The target is an ester cyclase from Bacteroidota.

Target sequence: MIAIDSKKFVQEYFDAISGKPKTPALLGEYISDAELIEHIMVFENAFPNYDLLADDFICEDNKVVVRARAKGKHQGDLMGIAPTGMPIDLPFVIIYEISNEKISKGWLFYDSKVLMDQLGLGSSN

Starting binder sequence: QKFNINFSKGLSPYFAGFIVLRIIYLFQRANAEDREDLRELVKEAKKNGDPAMQELLSEIERLLQ

Computed backbone of the complex, before any changes:
Amino acid sequence: MIAIDSKKFVQEYFDAISGKPKTPALLGEYISDAELIEHIMVFENAFPNYDLLADDFICEDNKVVVRARAKGKHQGDLMGIAPTGMPIDLPFVIIYEISNEKISKGWLFYDSKVLMDQLGLGSSN
Amino acid sequence: QKFNINFSKGLSPYFAGFIVLRIIYLFQRANAEDREDLRELVKEAKKNGDPAMQELLSEIERLLQ
């Protein structure tokens, strides 16, 4: 790996934002993909200061796959869903592509039913 | 449209899950008439979408049964 250590870069990124207020300026230090920044800001609004916890890394070339969890409390609007106050601990996988020393593209995978259940939206209880 | 759903975000590598969440949330809180309207809206969006959109919306249709 000639340009940067991609795993170390993504660990530093998670450390910089996990559990902290996230802003476009801070995110822009690590991310050049505007759509990813937009997505993070929607999630931060719903779950202020949410944690990003990396559980596993798989790296090859300019791609980093992270198996991770997002932890927070639903305290803001999420796509028209009024805050429920419910805690979440959402497992997800994200693939990052790194170009020009920033995250330039990604693909996010998680089970929407898990999120719905944690918010109390998919349960009959 | 009356549900204010941005289906084009369903193809986003980041926002697809939020679109699913929004649709299911609306469905669960809707009366019988609005549930049927929502099923029809998803069906129409599927017919008008490309193959990737059709695949996503087919999964959503199953969840609205």

All structures here are computed, and every effect on binding is a prediction that has not been tested by experiment.

The first mutant changes the binder's phenylalanine 18 to leucine and ranks far higher than the starting design. From the binder's second helix, the phenyl ring lies against the target's His39, Val42, Phe43, Leu78 and Met79. Leucine keeps only Phe43 and Met79, and binder Gln28 loses a hydrogen bond to the backbone of target Leu121. Since contacts shrink, the gain may reflect an easier fit for the smaller side chain. This mutant becomes the running best.

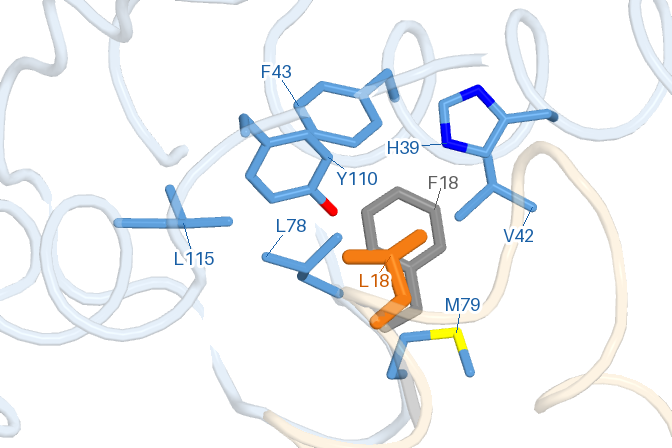
Phenylalanine 18 to leucine, with the old side chain gray, the new one orange, and target residues including Phe43 and Met79 blue. These views use one predicted model apiece and draw its polar contacts as dashes; the discussion ignores those that don't recur across predictions.

Changing tyrosine 14 to valine and phenylalanine 15 to glutamate gives far worse predicted binding. In the running best, the binder's loop residue Tyr14 hydrogen-bonds to the target's Asp33, His39 and Gly106, while neighboring Phe15 rests on target Glu35, Glu38, His39 and Val42. The mutant cannot be placed reliably. Valine lacks tyrosine's ring and hydroxyl, and glutamate brings negative charge to an acidic patch, so either could be responsible.

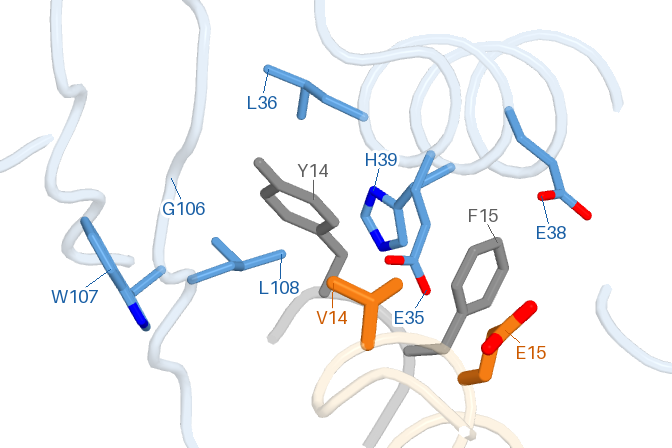
Tyrosine 14 to valine and phenylalanine 15 to glutamate, overlaid on the earlier pose near target Glu35, Glu38 and His39.

With tyrosine 25 to phenylalanine, the design ranks about the same. Either ring, projecting from the second helix, meets the target's Ile81 and Leu121, suggesting that the hydroxyl adds little at this nonpolar spot. The running best keeps tyrosine.

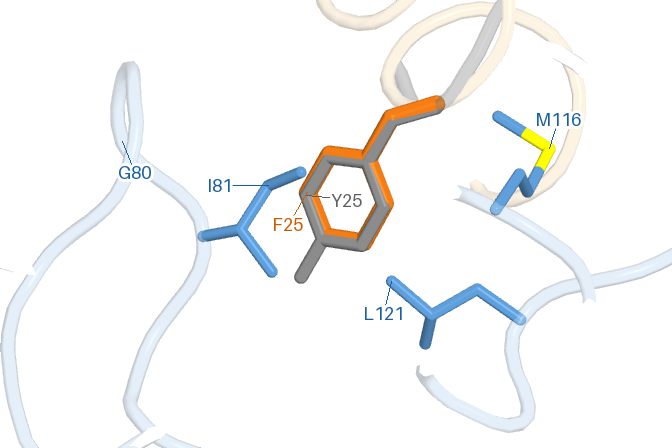
Tyrosine 25 to phenylalanine, beside target Ile81, Met116 and Leu121.

Leucine 18 to histidine ranks far lower. Leucine sits against the target's Phe43 and Met79, whereas the mutant has no dependable bound structure. A polar ring is probably a poor partner for these hydrophobic side chains.

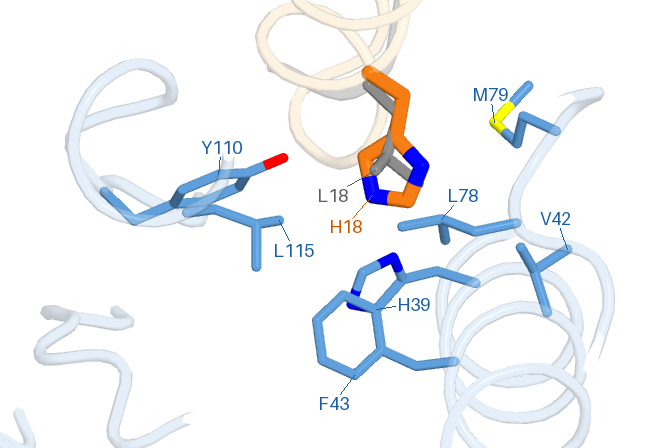
Leucine 18 to histidine, among target His39, Phe43 and Met79.

A mutant combining tyrosine 14 to arginine with isoleucine 19 to tryptophan is predicted to bind far worse, and its position on the target is uncertain. Arginine might seem suited to the target's acidic Asp33 and Glu35, but is unlikely to reproduce tyrosine's fit against Leu36, His39 and Gly106. Binder Ile19 only grazes target Met79, and the effect of adding bulk there cannot be separated out.

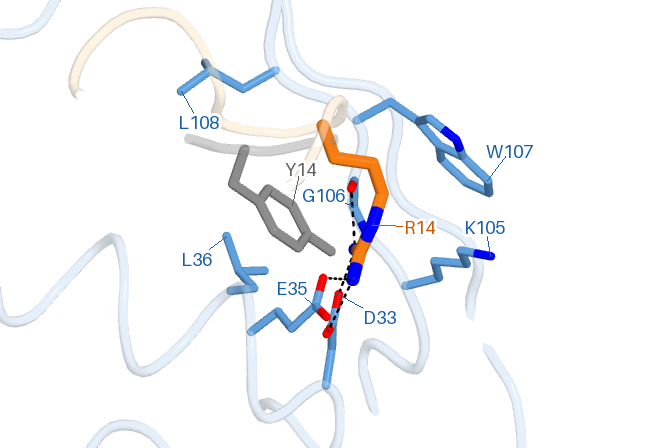
Tyrosine 14 to arginine, near target Asp33, Glu35 and Gly106.

Leucine 21 to methionine, together with glutamine 28 to asparagine, leaves the ranking essentially unchanged. Both lie in the second helix. Methionine retains leucine's contacts with target Ile81 and Met116 and adds Leu78 and Leu115, while asparagine settles against target Ser123, which glutamine only brushes. Binder Arg22, however, stops packing against target Met79. The added contacts bring no net gain, and neither change is kept.

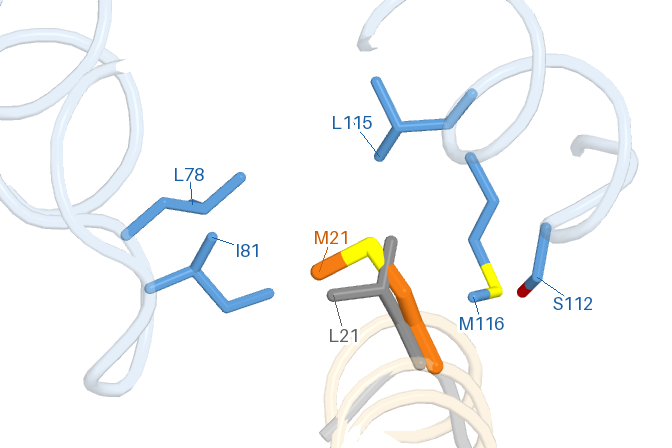
Leucine 21 to methionine, with target Leu78, Ile81, Leu115 and Met116.

The design ranks lower with leucine 21 to alanine. The methyl group still meets target Met116 but no longer reaches Ile81, and binder Ile24 loses its own contact with Met116. The binder's Phe15, Leu18 and Tyr25 pick up contacts with target Met79, Leu78 and Met116 respectively, but these apparently do not make up for the missing hydrophobic bulk.

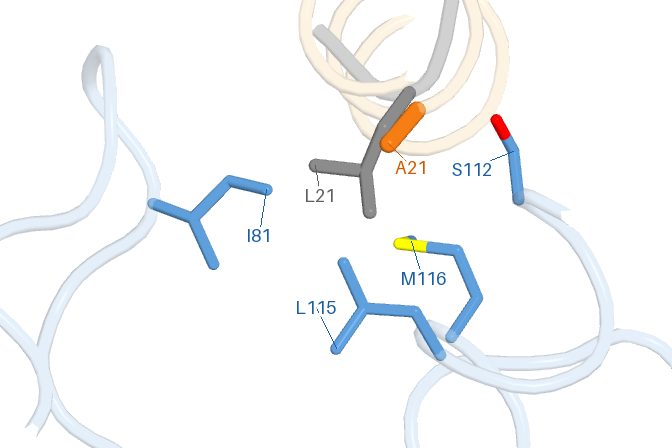
Leucine 21 to alanine, facing target Ile81 and Met116.

Changing isoleucine 24 to leucine and glutamine 28 to alanine is predicted to make the design bind better. In the second helix, Leu24 keeps isoleucine's contact with target Met116 and also reaches Lys113. Ala28, like glutamine, makes only glancing contact, and binder Leu18 gains a backbone hydrogen bond to target Tyr110. Wider packing and the helix-forming tendency of leucine and alanine may both help, though their shares are unknown. Both changes enter the running best.

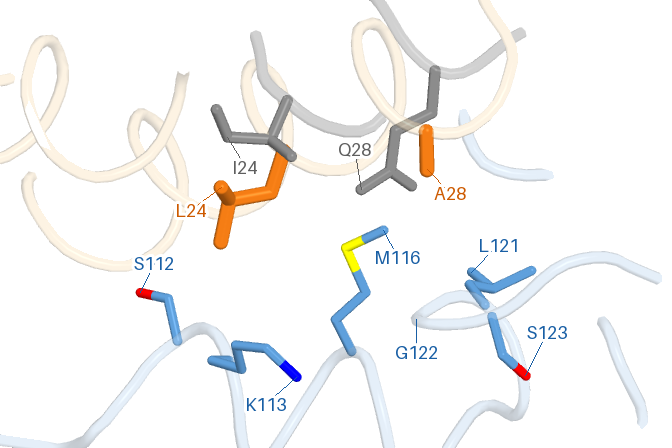
Isoleucine 24 to leucine and glutamine 28 to alanine, alongside target Lys113, Met116 and Leu121.

Tyrosine 14 to asparagine plus glycine 17 to isoleucine ranks far lower and yields no trustworthy complex. Asparagine can form hydrogen bonds but lacks tyrosine's reach and packing surface. Binder Gly17, in the second helix, comes close enough for its backbone to bond with target Ser112, so a branched side chain may crowd that spot. Either change could account for the drop.

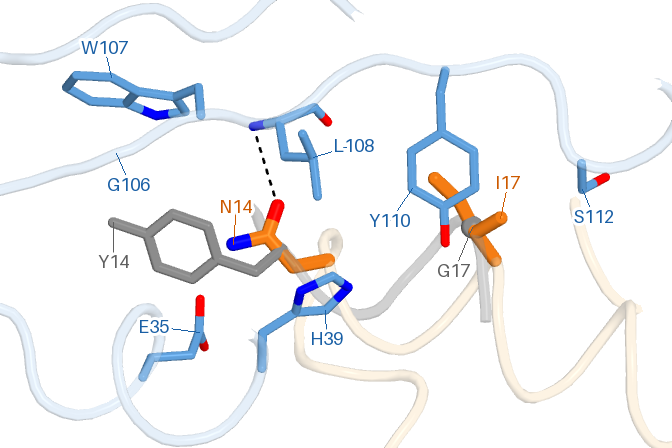
Tyrosine 14 to asparagine and glycine 17 to isoleucine, near target His39, Gly106 and Ser112.

Predicted binding is far worse with leucine 18 to valine and isoleucine 19 to arginine. Valine shortens the side chain that meets target Phe43 and Met79, and arginine puts a charge at the edge of that nonpolar patch. With no reliable placement for the mutant, both remain only possible causes.

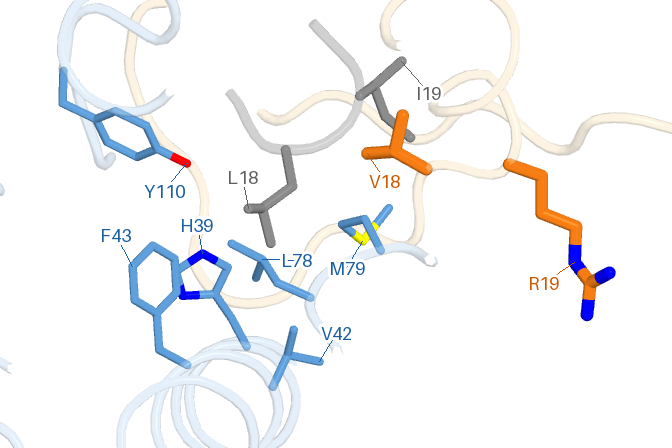
Leucine 18 to valine and isoleucine 19 to arginine, superimposed on the earlier pose by target Phe43 and Met79.

Pairing leucine 18 to valine with leucine 24 to alanine also ranks far lower. Val18 still touches target Phe43 and Met79 but loses the backbone hydrogen bond to Tyr110, while Ala24 keeps target Met116 and gives up Lys113. Binder Gly17 loses its bond to target Ser112, and binder Arg22 its packing on Met79. Together, the shorter side chains seem to loosen the helix along its length.

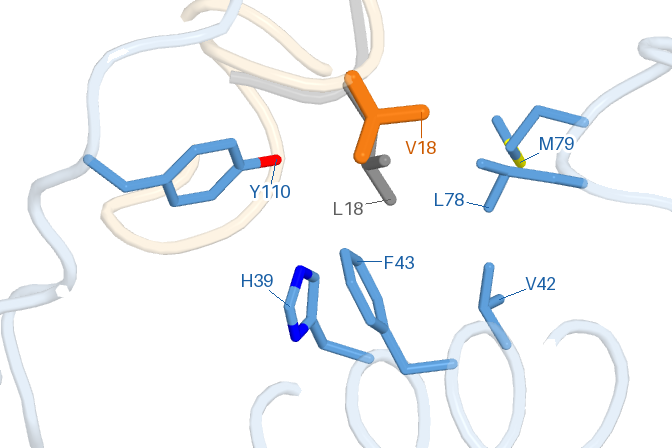
Leucine 18 to valine, with target Phe43, Met79 and Tyr110.

The mutant carrying lysine 9 to asparagine and leucine 18 to tyrosine is predicted to bind far worse. In the first helix, Lys9 forms a salt bridge with target Glu38, whereas asparagine finds no lasting partner. Tyr18 hydrogen-bonds to target His39 and lies against Val42 and Met79, but leucine's contacts with Phe43 and Tyr110 disappear, as does the backbone bond from binder Tyr14 to His39. The lost charge pair and the bulkier ring may each contribute.

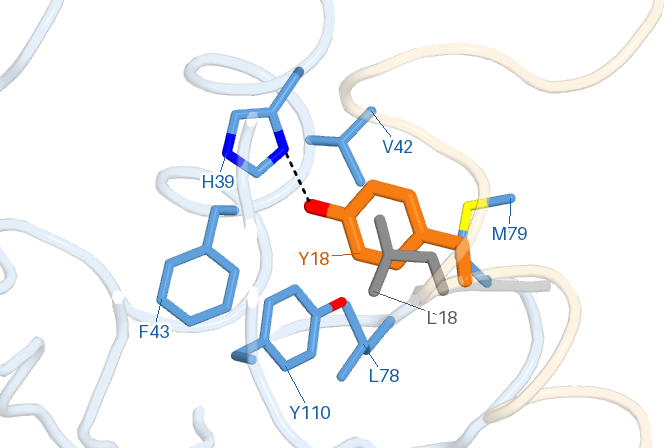
Leucine 18 to tyrosine, beside target His39, Val42 and Met79.

Leucine 21 to phenylalanine ranks lower than the running best. Leucine by now contacts the target's Leu78, Ile81, Leu115 and Met116, and the ring keeps all of these while adding Leu119 and Leu121. The contacts do not explain the decline.

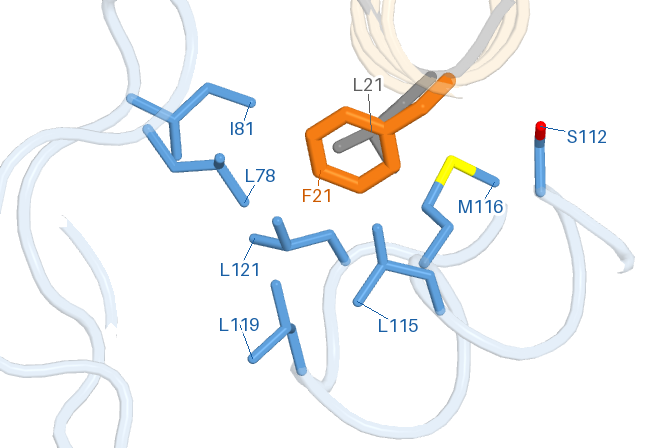
Leucine 21 to phenylalanine, among target Ile81, Met116, Leu119 and Leu121.

Changing valine 20 to threonine sends the design far lower in the ranking. Valine, in the second helix, rests on target Ser112; with threonine the binder shifts, and the new side chain merely skims target Phe109. Binder Tyr14 loses its backbone bond to target His39, and binder Phe15 and Leu18 come away from target Glu35 and Phe43. Threonine is close to valine in shape, so its polar hydroxyl is the likely cause.

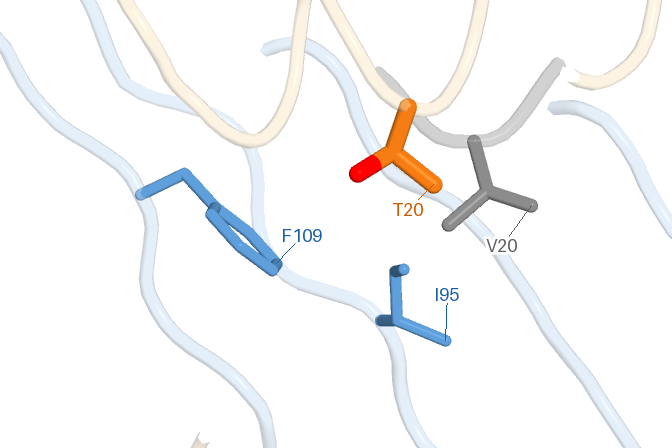
Valine 20 to threonine, with the old binder overlaid on the new pose near target Ile95 and Phe109.

Valine 20 to threonine combined with lysine 43 to alanine is likewise predicted to bind far worse, with no well-defined binding position. Binder Lys43, in the third helix, has no persistent contact with the target. The threonine, already costly alone, is probably enough to explain the result.

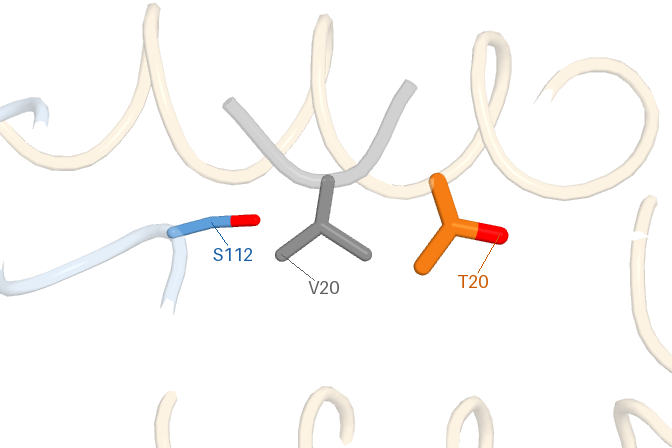
Valine 20 to threonine, placed on the earlier pose beside target Ser112.

With leucine 21 to phenylalanine and tyrosine 25 to valine, the design ranks higher. Phe21 again extends to target Leu119 and Leu121. Val25 keeps tyrosine's contacts with target Ile81 and Leu121 and adds Met116, and binder Ala28 now rests on target Gly122. Phe21 alone ranks lower, so its value depends on its neighbor one helical turn away: plausibly two rings crowd each other, and valine makes room. Valine is not tested alone, and the pair joins the running best.

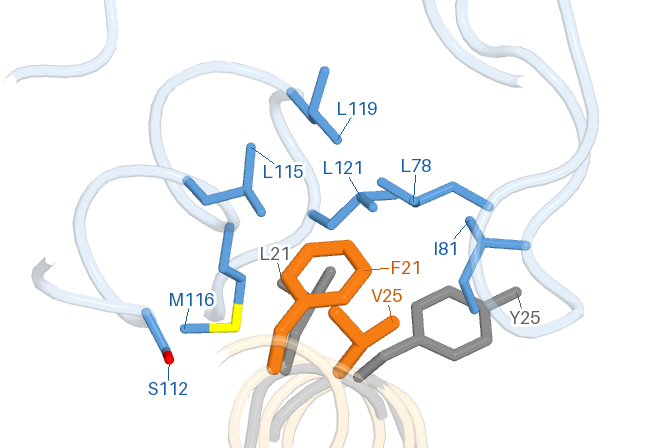
Leucine 21 to phenylalanine and tyrosine 25 to valine, against target Ile81, Met116, Leu119 and Leu121.

Serine 12 to arginine with arginine 22 to threonine ranks far lower. The binder's loop residue Ser12 hydrogen-bonds to target Glu35, which arginine hardly contacts despite its opposite charge. In the second helix, Thr22 still touches target Met79 but lacks arginine's bond to its backbone. The salt bridge from binder Lys9 to target Glu38 and the backbone bond from binder Pro13 to target Leu108 also vanish, suggesting that the pair disturbs a wider polar network.

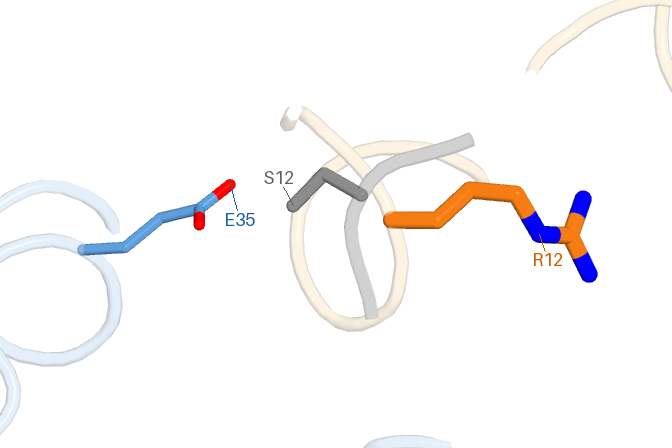
Serine 12 to arginine, next to target Glu35.

Changing leucine 18 to isoleucine and valine 25 to methionine gives far worse predicted binding and no credible bound arrangement. Isoleucine branches nearer the backbone and may not match leucine's fit against target Phe43, Leu78 and Met79. Methionine, longer than valine, could crowd binder Phe21 near target Ile81 and Leu121. The two effects cannot be told apart.

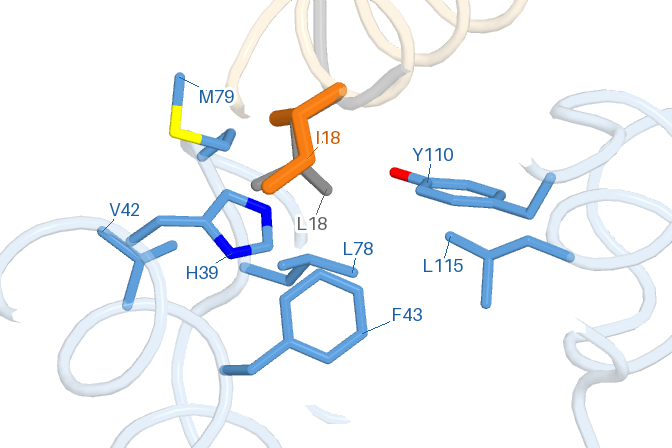
Leucine 18 to isoleucine, near target Phe43, Leu78 and Met79.

The best design overall carries phenylalanine 18 to leucine, leucine 21 to phenylalanine, isoleucine 24 to leucine, tyrosine 25 to valine and glutamine 28 to alanine. It ranks far higher than the start, and its interface is modeled with confidence.

Final binder sequence: QKFNINFSKGLSPYFAGLIVFRILVLFARANAEDREDLRELVKEAKKNGDPAMQELLSEIERLLQ

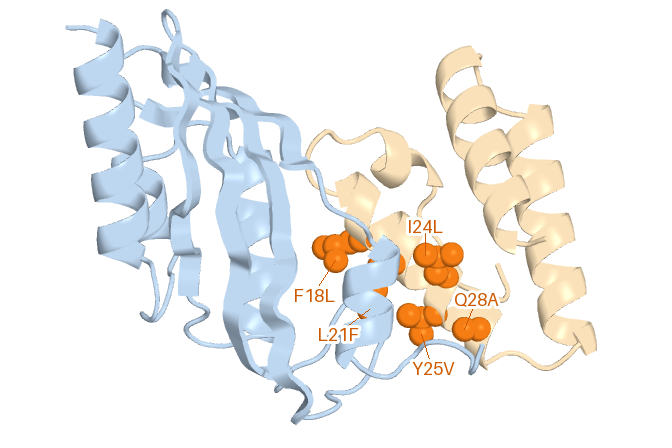
The final complex, with the target pale blue, the binder pale orange and the side chains that differ from the start as orange spheres.

For this target, the predictions favor a binder with a closely fitted hydrophobic helix face. Leucine is the preferred residue at binder position 18, against target Phe43, Leu78 and Met79. Phenylalanine and histidine rank far lower there, as do double mutants containing valine, isoleucine or tyrosine. Position 21 needs a sizable nonpolar side chain for the target patch around Ile81, Leu115 and Met116, with phenylalanine favored when position 25 is valine rather than tyrosine. Leu24 and Ala28 are favored as a pair, and position 20 does better with nonpolar valine against target Ser112.

The predictions also favor keeping the binder's polar anchors: Lys9 to target Glu38, Ser12 to Glu35, the Pro13 backbone to Leu108, Tyr14 to Asp33, His39 and Gly106, and Arg22 to the Met79 backbone. The binder's aromatic Phe15 and small Gly17 appear worth keeping too, although support for all of these comes from modeled contacts or paired changes. The changes to avoid are those that put polar groups on the hydrophobic face, remove the Tyr14 ring, or add bulk without making room for it, since more contacts alone do not mean better predicted binding.